Side-chain substitutions in a nanobody directed at a Sphingomonas Rap1a immunity protein domain

The nanobody covers a largely helical surface of a Rap1a immunity protein domain-containing protein from Sphingomonas. The helices and adjoining loops present aromatic and aliphatic side chains interspersed with polar and charged ones. All structures here are predicted, and the binding outcomes are computed from them rather than measured.

Target sequence: MGAVVLTGGALLDDCRAKGSRRERCEAYVHGVIDATTTLAQSAGGNLLCIPTSATMDQIVGSVAGFIASAPAERHMTASSLSIYALQRAYPCPE

Starting nanobody: QVQLVESGGGLVQVGGSLRLSCVVSGSVSNILFMGWYRQAPGKRREMVADILIDGLTFYAGSVKGRFTISRDNAKKTSYLQMNNVKPEDTGVYYCRLVAVVQYWGQGTQVTVSS

Predicted starting complex, target first:
């Protein structure tokens, strides 16, 4: 059996919670950023350009805010919604 | 190598219509979304419309109701239908494709004249 894929709705619930559930949201988003950065660099490019001054609260806020604004799409994978939200919030220059 | 080639730009009168096309050449797998962005003189490049692999679309507020993004997966093409164009729609329009990395086209000029 393959890995259970987290939905955007489930991620949003974690991001709105307190304590360990919030920490799980933060770790998930951090993992998405790390994995996409690694894959993009291995392909000779960039996908996300997050400034070093950005806080995790700001980054999560971008992801959670986007998922909240798109309720019909909360069934999609948390990773796809996170990537799209982060691309909108932190695009790389041309 | 992957290339995005825009076409359909040009001069259009206020209130008119124009259809932009973006053809993807080369092999690219695992496309997440495609989009259209524009850059007006003296301004930053801004999102106009995005279309995700499942067909979900997003639009900038300034173009919602006037522009429509669509995709033909068999032809590896995205389209931007621009209706009721306004002078503020003038700019260079860029096709964008996001997979593992992002790809941009060279841009096509759209000029709205009164």
């Amino acid at each position: 059996m393959g890995a259970v894929v987290l939905t955007g709705g489930a991620l949003l619930d974690d991001c709105r919670a307190k304590g360990s559930r919030r920490e799980r949201c933060e770790a998930y988003v951090h993992g998405v950023i790390d994995a996409t950065t690694t894959l993009a660099q291995s392909a000779g490019g960039n996908l996300l350009c997050i400034p070093t001054s950005a806080t995790m609260d700001q980054i999560v806020g971008s992801v959670a805010g986007f998922i909240a604004s798109a309720p019909a799409e909360r069934h999609m994978t948390a990773s796809s919604l996170s990537i799209y939200a982060l691309q909108r919030a932190y695009p790389c220059p041309e | 190598q992957v290339q995005l080639v825009e076409s359909g730009g040009g001069l259009v009168q206020v209130g008119g219509s124009l259809r932009l096309s973006c053809v993807v050449s080369g092999s690219v797998s695992n496309i997440l979304f495609m989009g259209w962005y524009r850059q007006a003189p003296g301004k930053r490049r801004e999102m106009v419309a995005d279309i995700l692999i499942d067909g979900l679309t997003f639009y900038a507020g300034s173009v919602k109701g006037r522009f429509t993004i669509s995709r033909d997966n068999a032809k590896k093409t995205s389209y931007l239908q621009m209706n009721n164009v306004k002078p503020e729609d003038t700019g260079v329009y860029y096709c964008r494709l996001v997979a593992v990395v992002q790809y941009w086209g060279q841009g096509t000029q759209v000029t709205v004249s009164s």

Residues are numbered sequentially along each chain, not by an antibody scheme. Each step modifies the working design, meaning the best nanobody up to that point.

Step 1 introduces F33L and A99K, and the predicted call is far worse binding. In the starting design, binder F33 in CDR1 rests against target Y84 and Q87, while A99 in CDR3 only grazes target L47. The variant cannot be placed reliably on the target, so the loss of the ring and the added charge both remain possible causes.

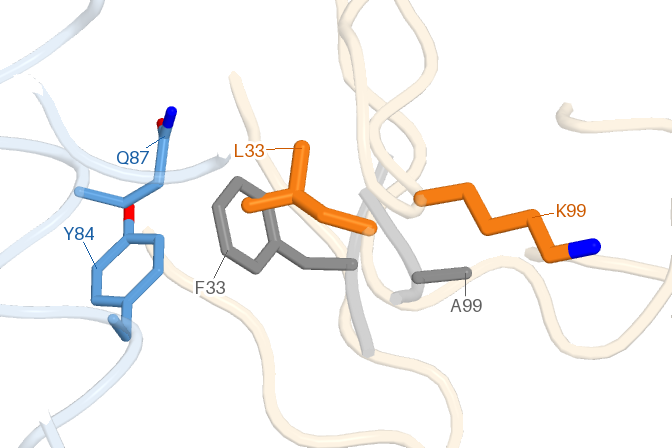
F33L and A99K are shown with target Y84 and Q87, with old side chains in gray, new ones in orange and target residues in blue. Throughout, dashed lines are the polar contacts of just the one model drawn; the discussion ignores those that don't recur across predictions.

In step 2, Q102I can be called neutral for predicted binding. The CDR3 glutamine skims target N46, L47, Q87, C92 and P93, whereas isoleucine settles against L47. This nonpolar contact brings no evident advantage, and the starting design stays.

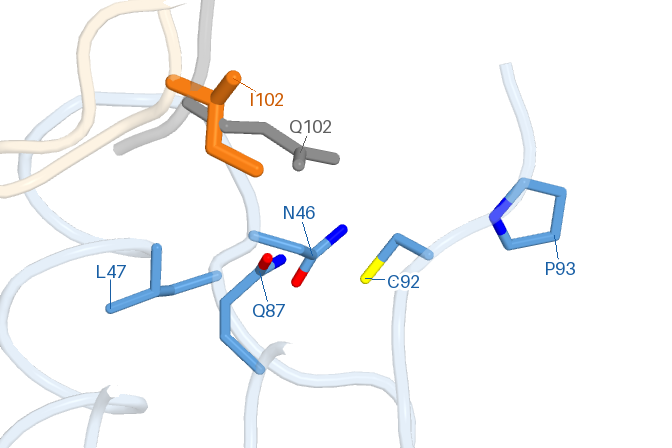
Q102I is shown with target N46, L47, Q87, C92 and P93.

The F33Y and F58Y variant of step 3 is predicted to bind about as tightly as the working design. Binder Y33 keeps the contacts of F33 and adds a hydrogen bond to target Q87, and binder V98 meets target L47. In CDR2, F58 lies against target F66 and Y84, but Y58 retains only F66. Gains and losses may offset each other, and neither substitution is kept.

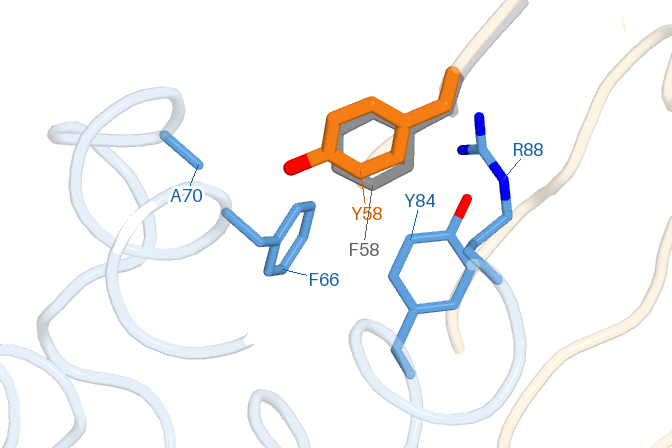
F58Y is shown with target F66, A70, Y84 and R88.

Relative to the working design, F33Y alone in step 4 seems to leave modelled complex formation unaffected. The tyrosine stays on target Y84 and trades packing against Q87 for a hydrogen bond to it. The hydroxyl apparently offers no net benefit and is not adopted.

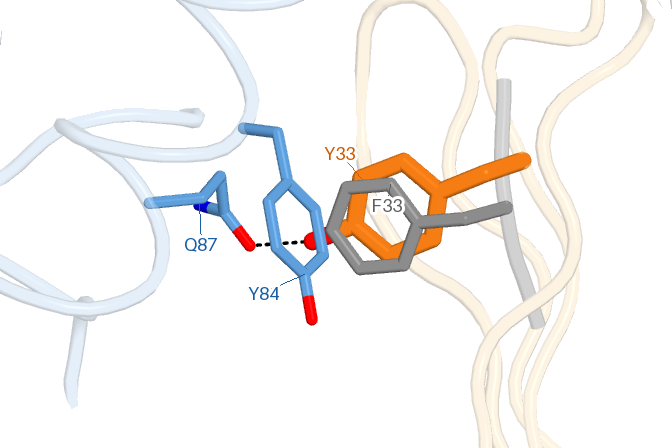
F33Y is shown with target Y84 and Q87.

Judged against the working design, F33W with V100A in step 5 confers greatly improved predicted binding. Binder W33 spans target I83 as well as Y84 and Q87, and A100 in CDR3 still touches target L39, as the valine did. Binder L56 and V98 gain contacts with target M76 and L47, respectively. The broader indole ring plausibly covers the helix more fully, although its effect is not separated from that of V100A. Both substitutions enter the working design.

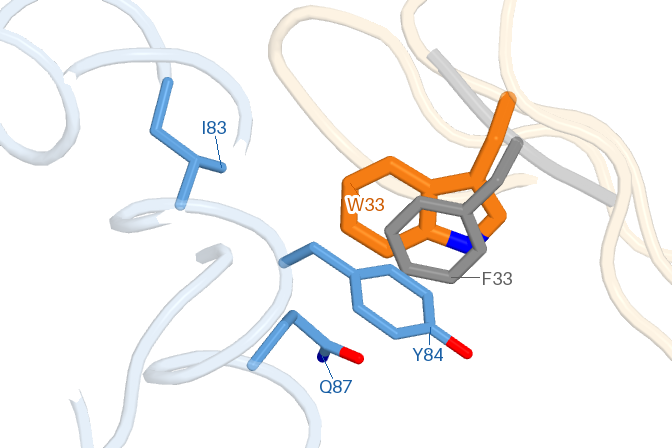
F33W is shown with target I83, Y84 and Q87.

For F58W with A99Y in step 6, the computed call is far worse binding. The pair enlarges both the binder ring lying on target F66 and Y84 and the small residue near target L47. Crowding is conceivable, but the model yields no dependable complex in which to check it.

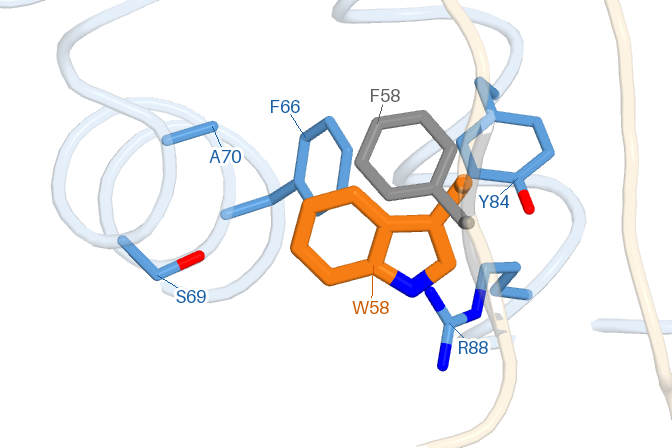
F58W is shown with target F66, S69, A70, Y84 and R88.

In step 7, D50G counts as a heavy loss for predicted binding. Binder D50 in CDR2 lies against target Y84 and hydrogen-bonds to it, and with glycine the nanobody finds no well-defined position. The aspartate probably helps to anchor that tyrosine, though glycine could also loosen the binder's own backbone.

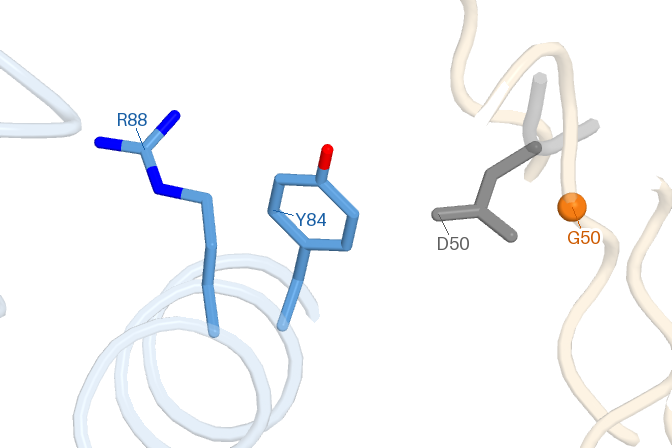
D50G is shown with target Y84 and R88.

The L56S variant of step 8 is expected to bind more tightly than the working design. The CDR2 leucine contacts target E73 and M76, and serine keeps only E73. Around it, binder L52 picks up target M76, binder F58 reaches target E73, and framework M47 meets target R88. A small polar residue may suit the neighboring glutamate and let nearby side chains settle closer. S56 is carried forward.

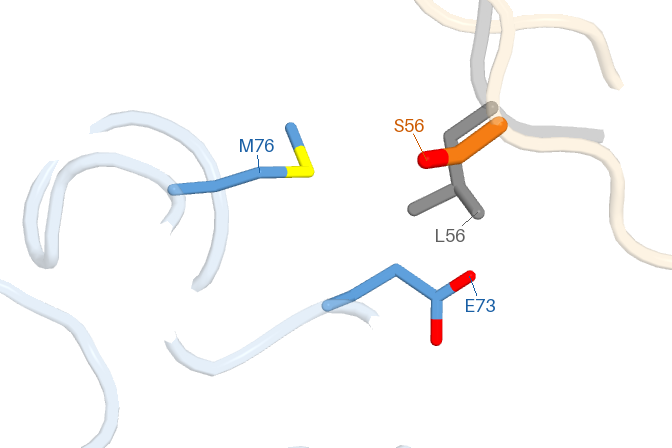
L56S is shown with target E73 and M76.

Relative to the working design, L32M, D54T and S56V in step 9 seem to favor modelled complex formation. In CDR1, M32 rests on target I83, which the leucine by now only brushes. Binder V56 contacts target E73 and M76, while T54 draws back from M76. Removing D54, which lay near the like-charged target E73 in the starting design, may relieve repulsion, but no single substitution can be credited. All three are retained.

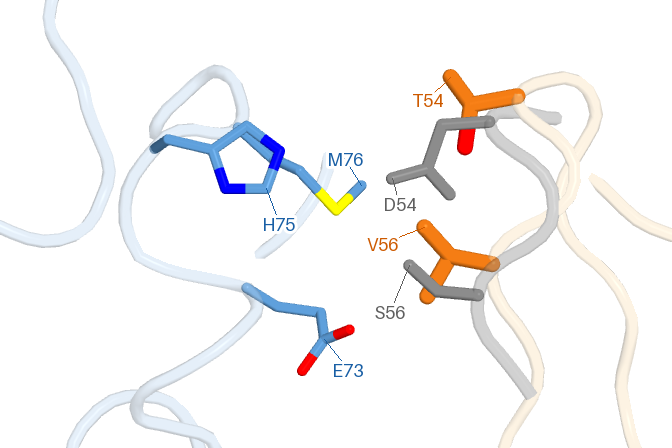
S56V and D54T are shown with target E73, H75 and M76.

Judged against the working design, V56Y with F58L in step 10 confers diminished predicted binding. Binder Y56 keeps target E73 and exchanges M76 for A70, while L58 holds target F66 and Y84 but loses E73. Binder T54 gains a hydrogen bond to target E73 and packing on M76. These apparently fail to compensate for the bulk at 56, the missing ring at 58, or both.

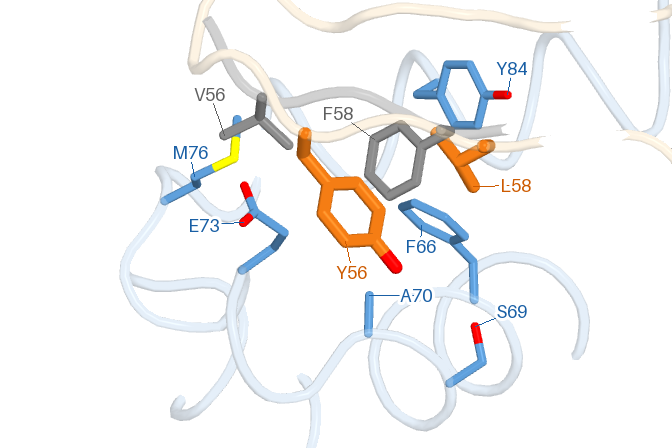
F58L and V56Y are shown with target F66, S69, A70, E73, M76 and Y84.

Step 11 combines V56S with R96N, and the predicted call is better binding. Binder S56 now hydrogen-bonds to target E73, and T54 takes over the contact with target M76. In CDR3, N96 gives up the arginine's hydrogen bond to target Q87 and has no lasting partner, while framework R45 loses a salt bridge to target E94. The pairing of hydroxyl and carboxylate may help, but the contacts do not fully explain the gain. Both substitutions join the working design.

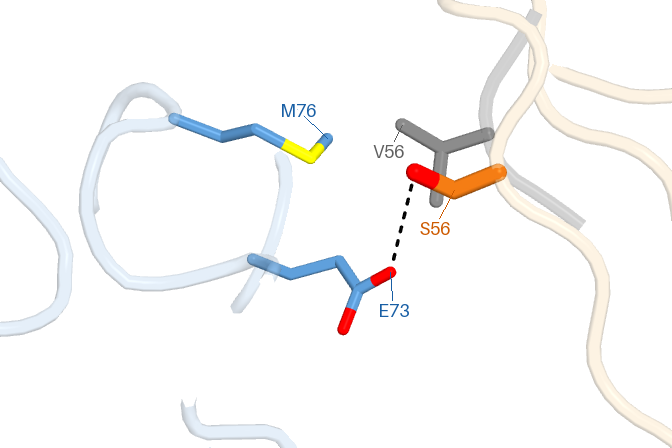
V56S is shown with target E73 and M76.

In step 12, F58G rates as a large loss for computed binding. The binder's phenyl ring bridges target F66, E73 and Y84, whereas glycine makes no persistent contact. This single change points to F58 as a main support of the interface.

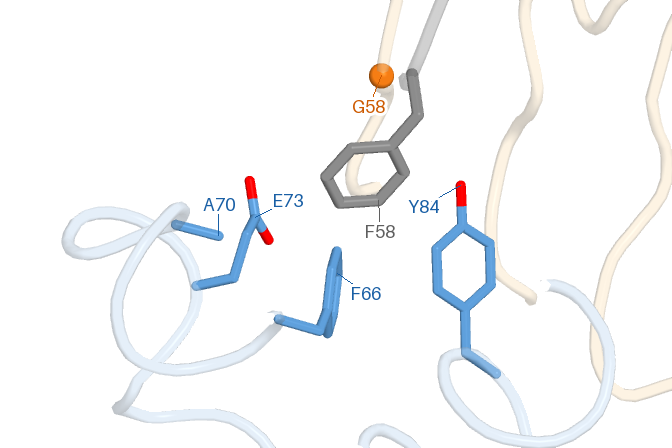
F58G is shown with target F66, A70, E73 and Y84.

The W33G variant of step 13 is predicted to bind far less tightly than the working design. Coverage of target I83, Y84 and Q87 shrinks to a glancing contact with Y84. Binder F58, V98 and A100 also lose target Y84, L47 and L39, respectively, although new contacts form with target S80, A70 and Q87. The tryptophan thus appears to set how the whole nanobody sits.

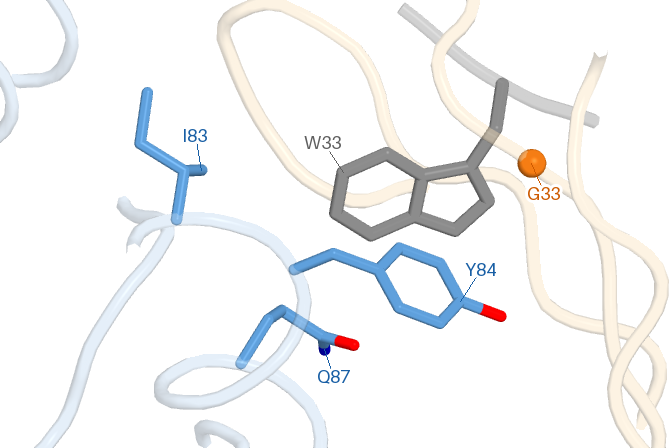
W33G is shown with target I83, Y84 and Q87.

Relative to the working design, S56Q with A99S in step 14 seems to disfavor modelled complex formation. Binder Q56 touches target E73 and M76 without the serine's hydrogen bond, and T54 loses target M76. Binder S99, like the alanine, scarcely reaches target L47, so the CDR2 change is the likelier cause. The salt bridge from binder R45 to target E94 returns without rescuing the variant.

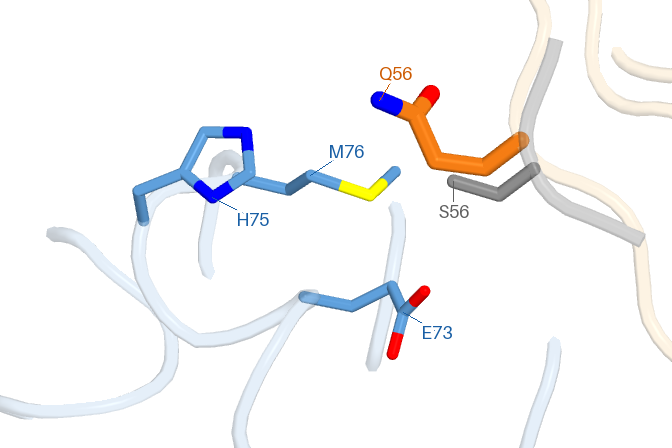
S56Q is shown with target E73, H75 and M76.

Judged against the working design, W33N with F58V in step 15 confers greatly diminished predicted binding. Both smaller residues still touch target Y84, but position 33 loses target I83 and Q87, and position 58 loses target F66 and E73. Reaching Y84 is evidently insufficient without rings that cover its surroundings.

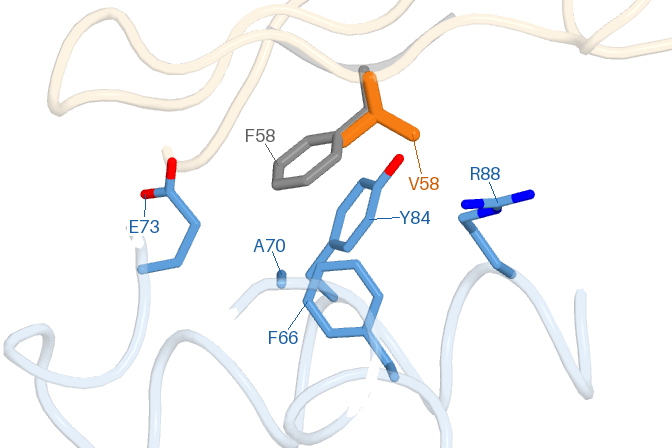
F58V is shown with target F66, A70, E73, Y84 and R88.

For M32F, T54Q and V101F in step 16, the computed call is far worse binding. Binder F32 adds target L47 to its contact with I83, and Q54 stays on target M76. In CDR3, V101 fits against target A40, A43 and G45, whereas F101 reaches only A43, and binder A100 loses target L39. A ring may be too large for this patch of small residues, though the other substitutions could contribute.

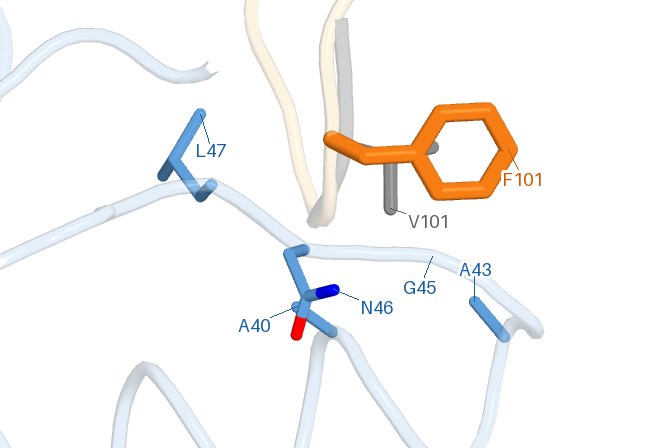
V101F is shown with target A40, A43, G45, N46 and L47.

In step 17, F58N can be called a large loss for predicted binding. The asparagine touches and hydrogen-bonds to target Y84 but abandons F66 and E73, and binder S56 no longer packs against target E73. A polar link seems a poor replacement for the ring's broad nonpolar face.

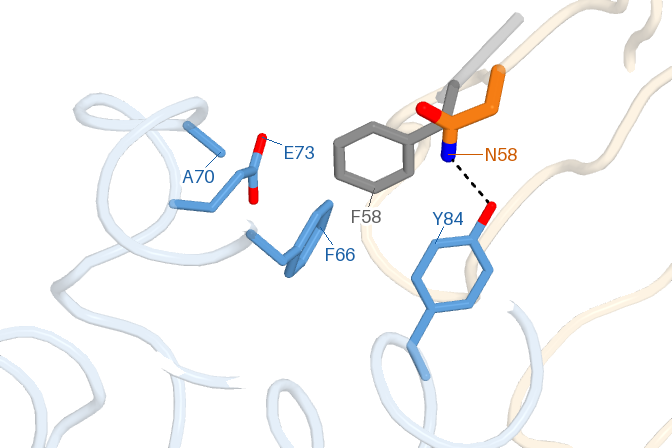
F58N is shown with target F66, A70, E73 and Y84.

The S56R and A100R variant of step 18 is expected to bind far less tightly than the working design. Binder R56 forms a salt bridge with target E73, while R100 keeps target L39, adds A43 and hydrogen-bonds to S42. Binder Q102 and W104 also engage target Q87 and E94, although T54 loses target M76. The mostly added contacts do not explain the result. The cost of confining and desolvating long charged side chains is one possibility.

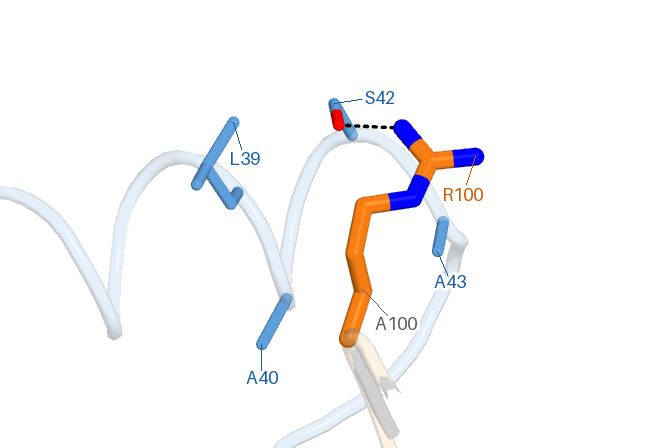
A100R is shown with target L39, A40, S42 and A43.

Relative to the working design, F58Y with A100R in step 19 seems to disfavor modelled complex formation strongly. Binder R100 again contacts target L39, S42 and A43, and R45 regains its salt bridge to target E94. Binder Y58 holds target F66 and Y84, but both it and S56 lose their packing on target E73. Because F58Y was tolerated in step 3 and A100R is shared with step 18, suspicion falls on the arginine, although it is never tested alone.

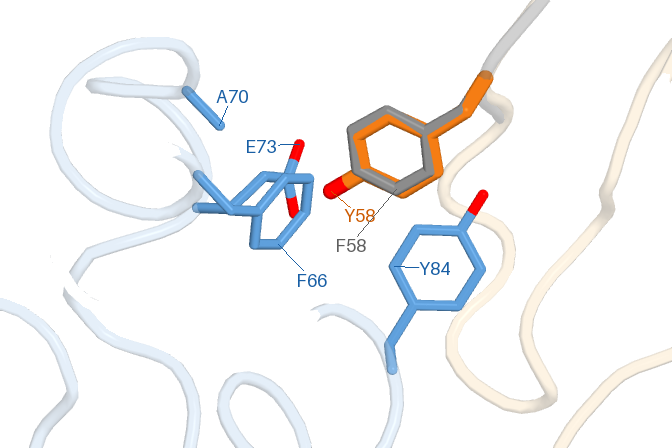
F58Y is shown with target F66, A70, E73 and Y84.

The best design overall is that of step 11, which is predicted to bind far better than the start and differs from it by L32M, F33W, D54T, L56S, R96N and V100A.

Final nanobody: QVQLVESGGGLVQVGGSLRLSCVVSGSVSNIMWMGWYRQAPGKRREMVADILITGSTFYAGSVKGRFTISRDNAKKTSYLQMNNVKPEDTGVYYCNLVAAVQYWGQGTQVTVSS

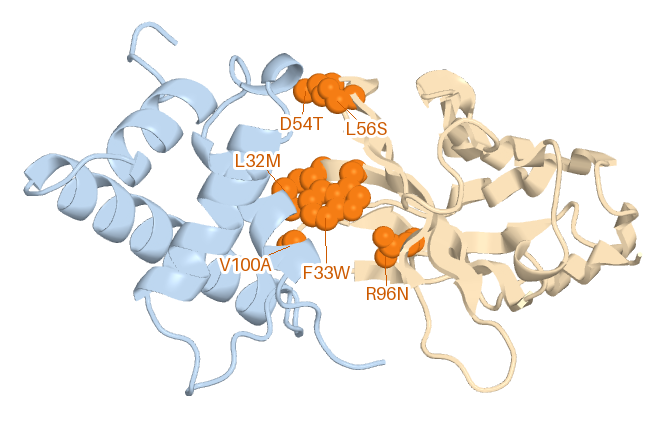
The final complex is shown with the target in pale blue, the binder in pale orange and the side chains that differ from the start as orange spheres.

The predictions favor a binder that surrounds target Y84 with tryptophan at 33, phenylalanine at 58 and aspartate at 50. W33 extends over target I83 and Q87, and F58 over target F66 and E73. D50 hydrogen-bonds to target Y84 and forms a salt bridge with R88, which framework Y37 and M47 also engage. Beside this core, the favored design places a small hydrogen-bonding serine at 56 against target E73, L52 and an uncharged T54 on target M76, and M32 on target I83. Compact nonpolar residues at binder 98, 100 and 101 cover the target's stretch from L39 to L47.

The predictions argue against removing the rings at 33 and 58 or the aspartate at 50. Less certainly, since the evidence comes from combined substitutions, they also disfavor bulky or long charged side chains at 56 and at 99 to 101. On this surface, they favor well-fitted packing over simply adding hydrogen bonds or salt bridges.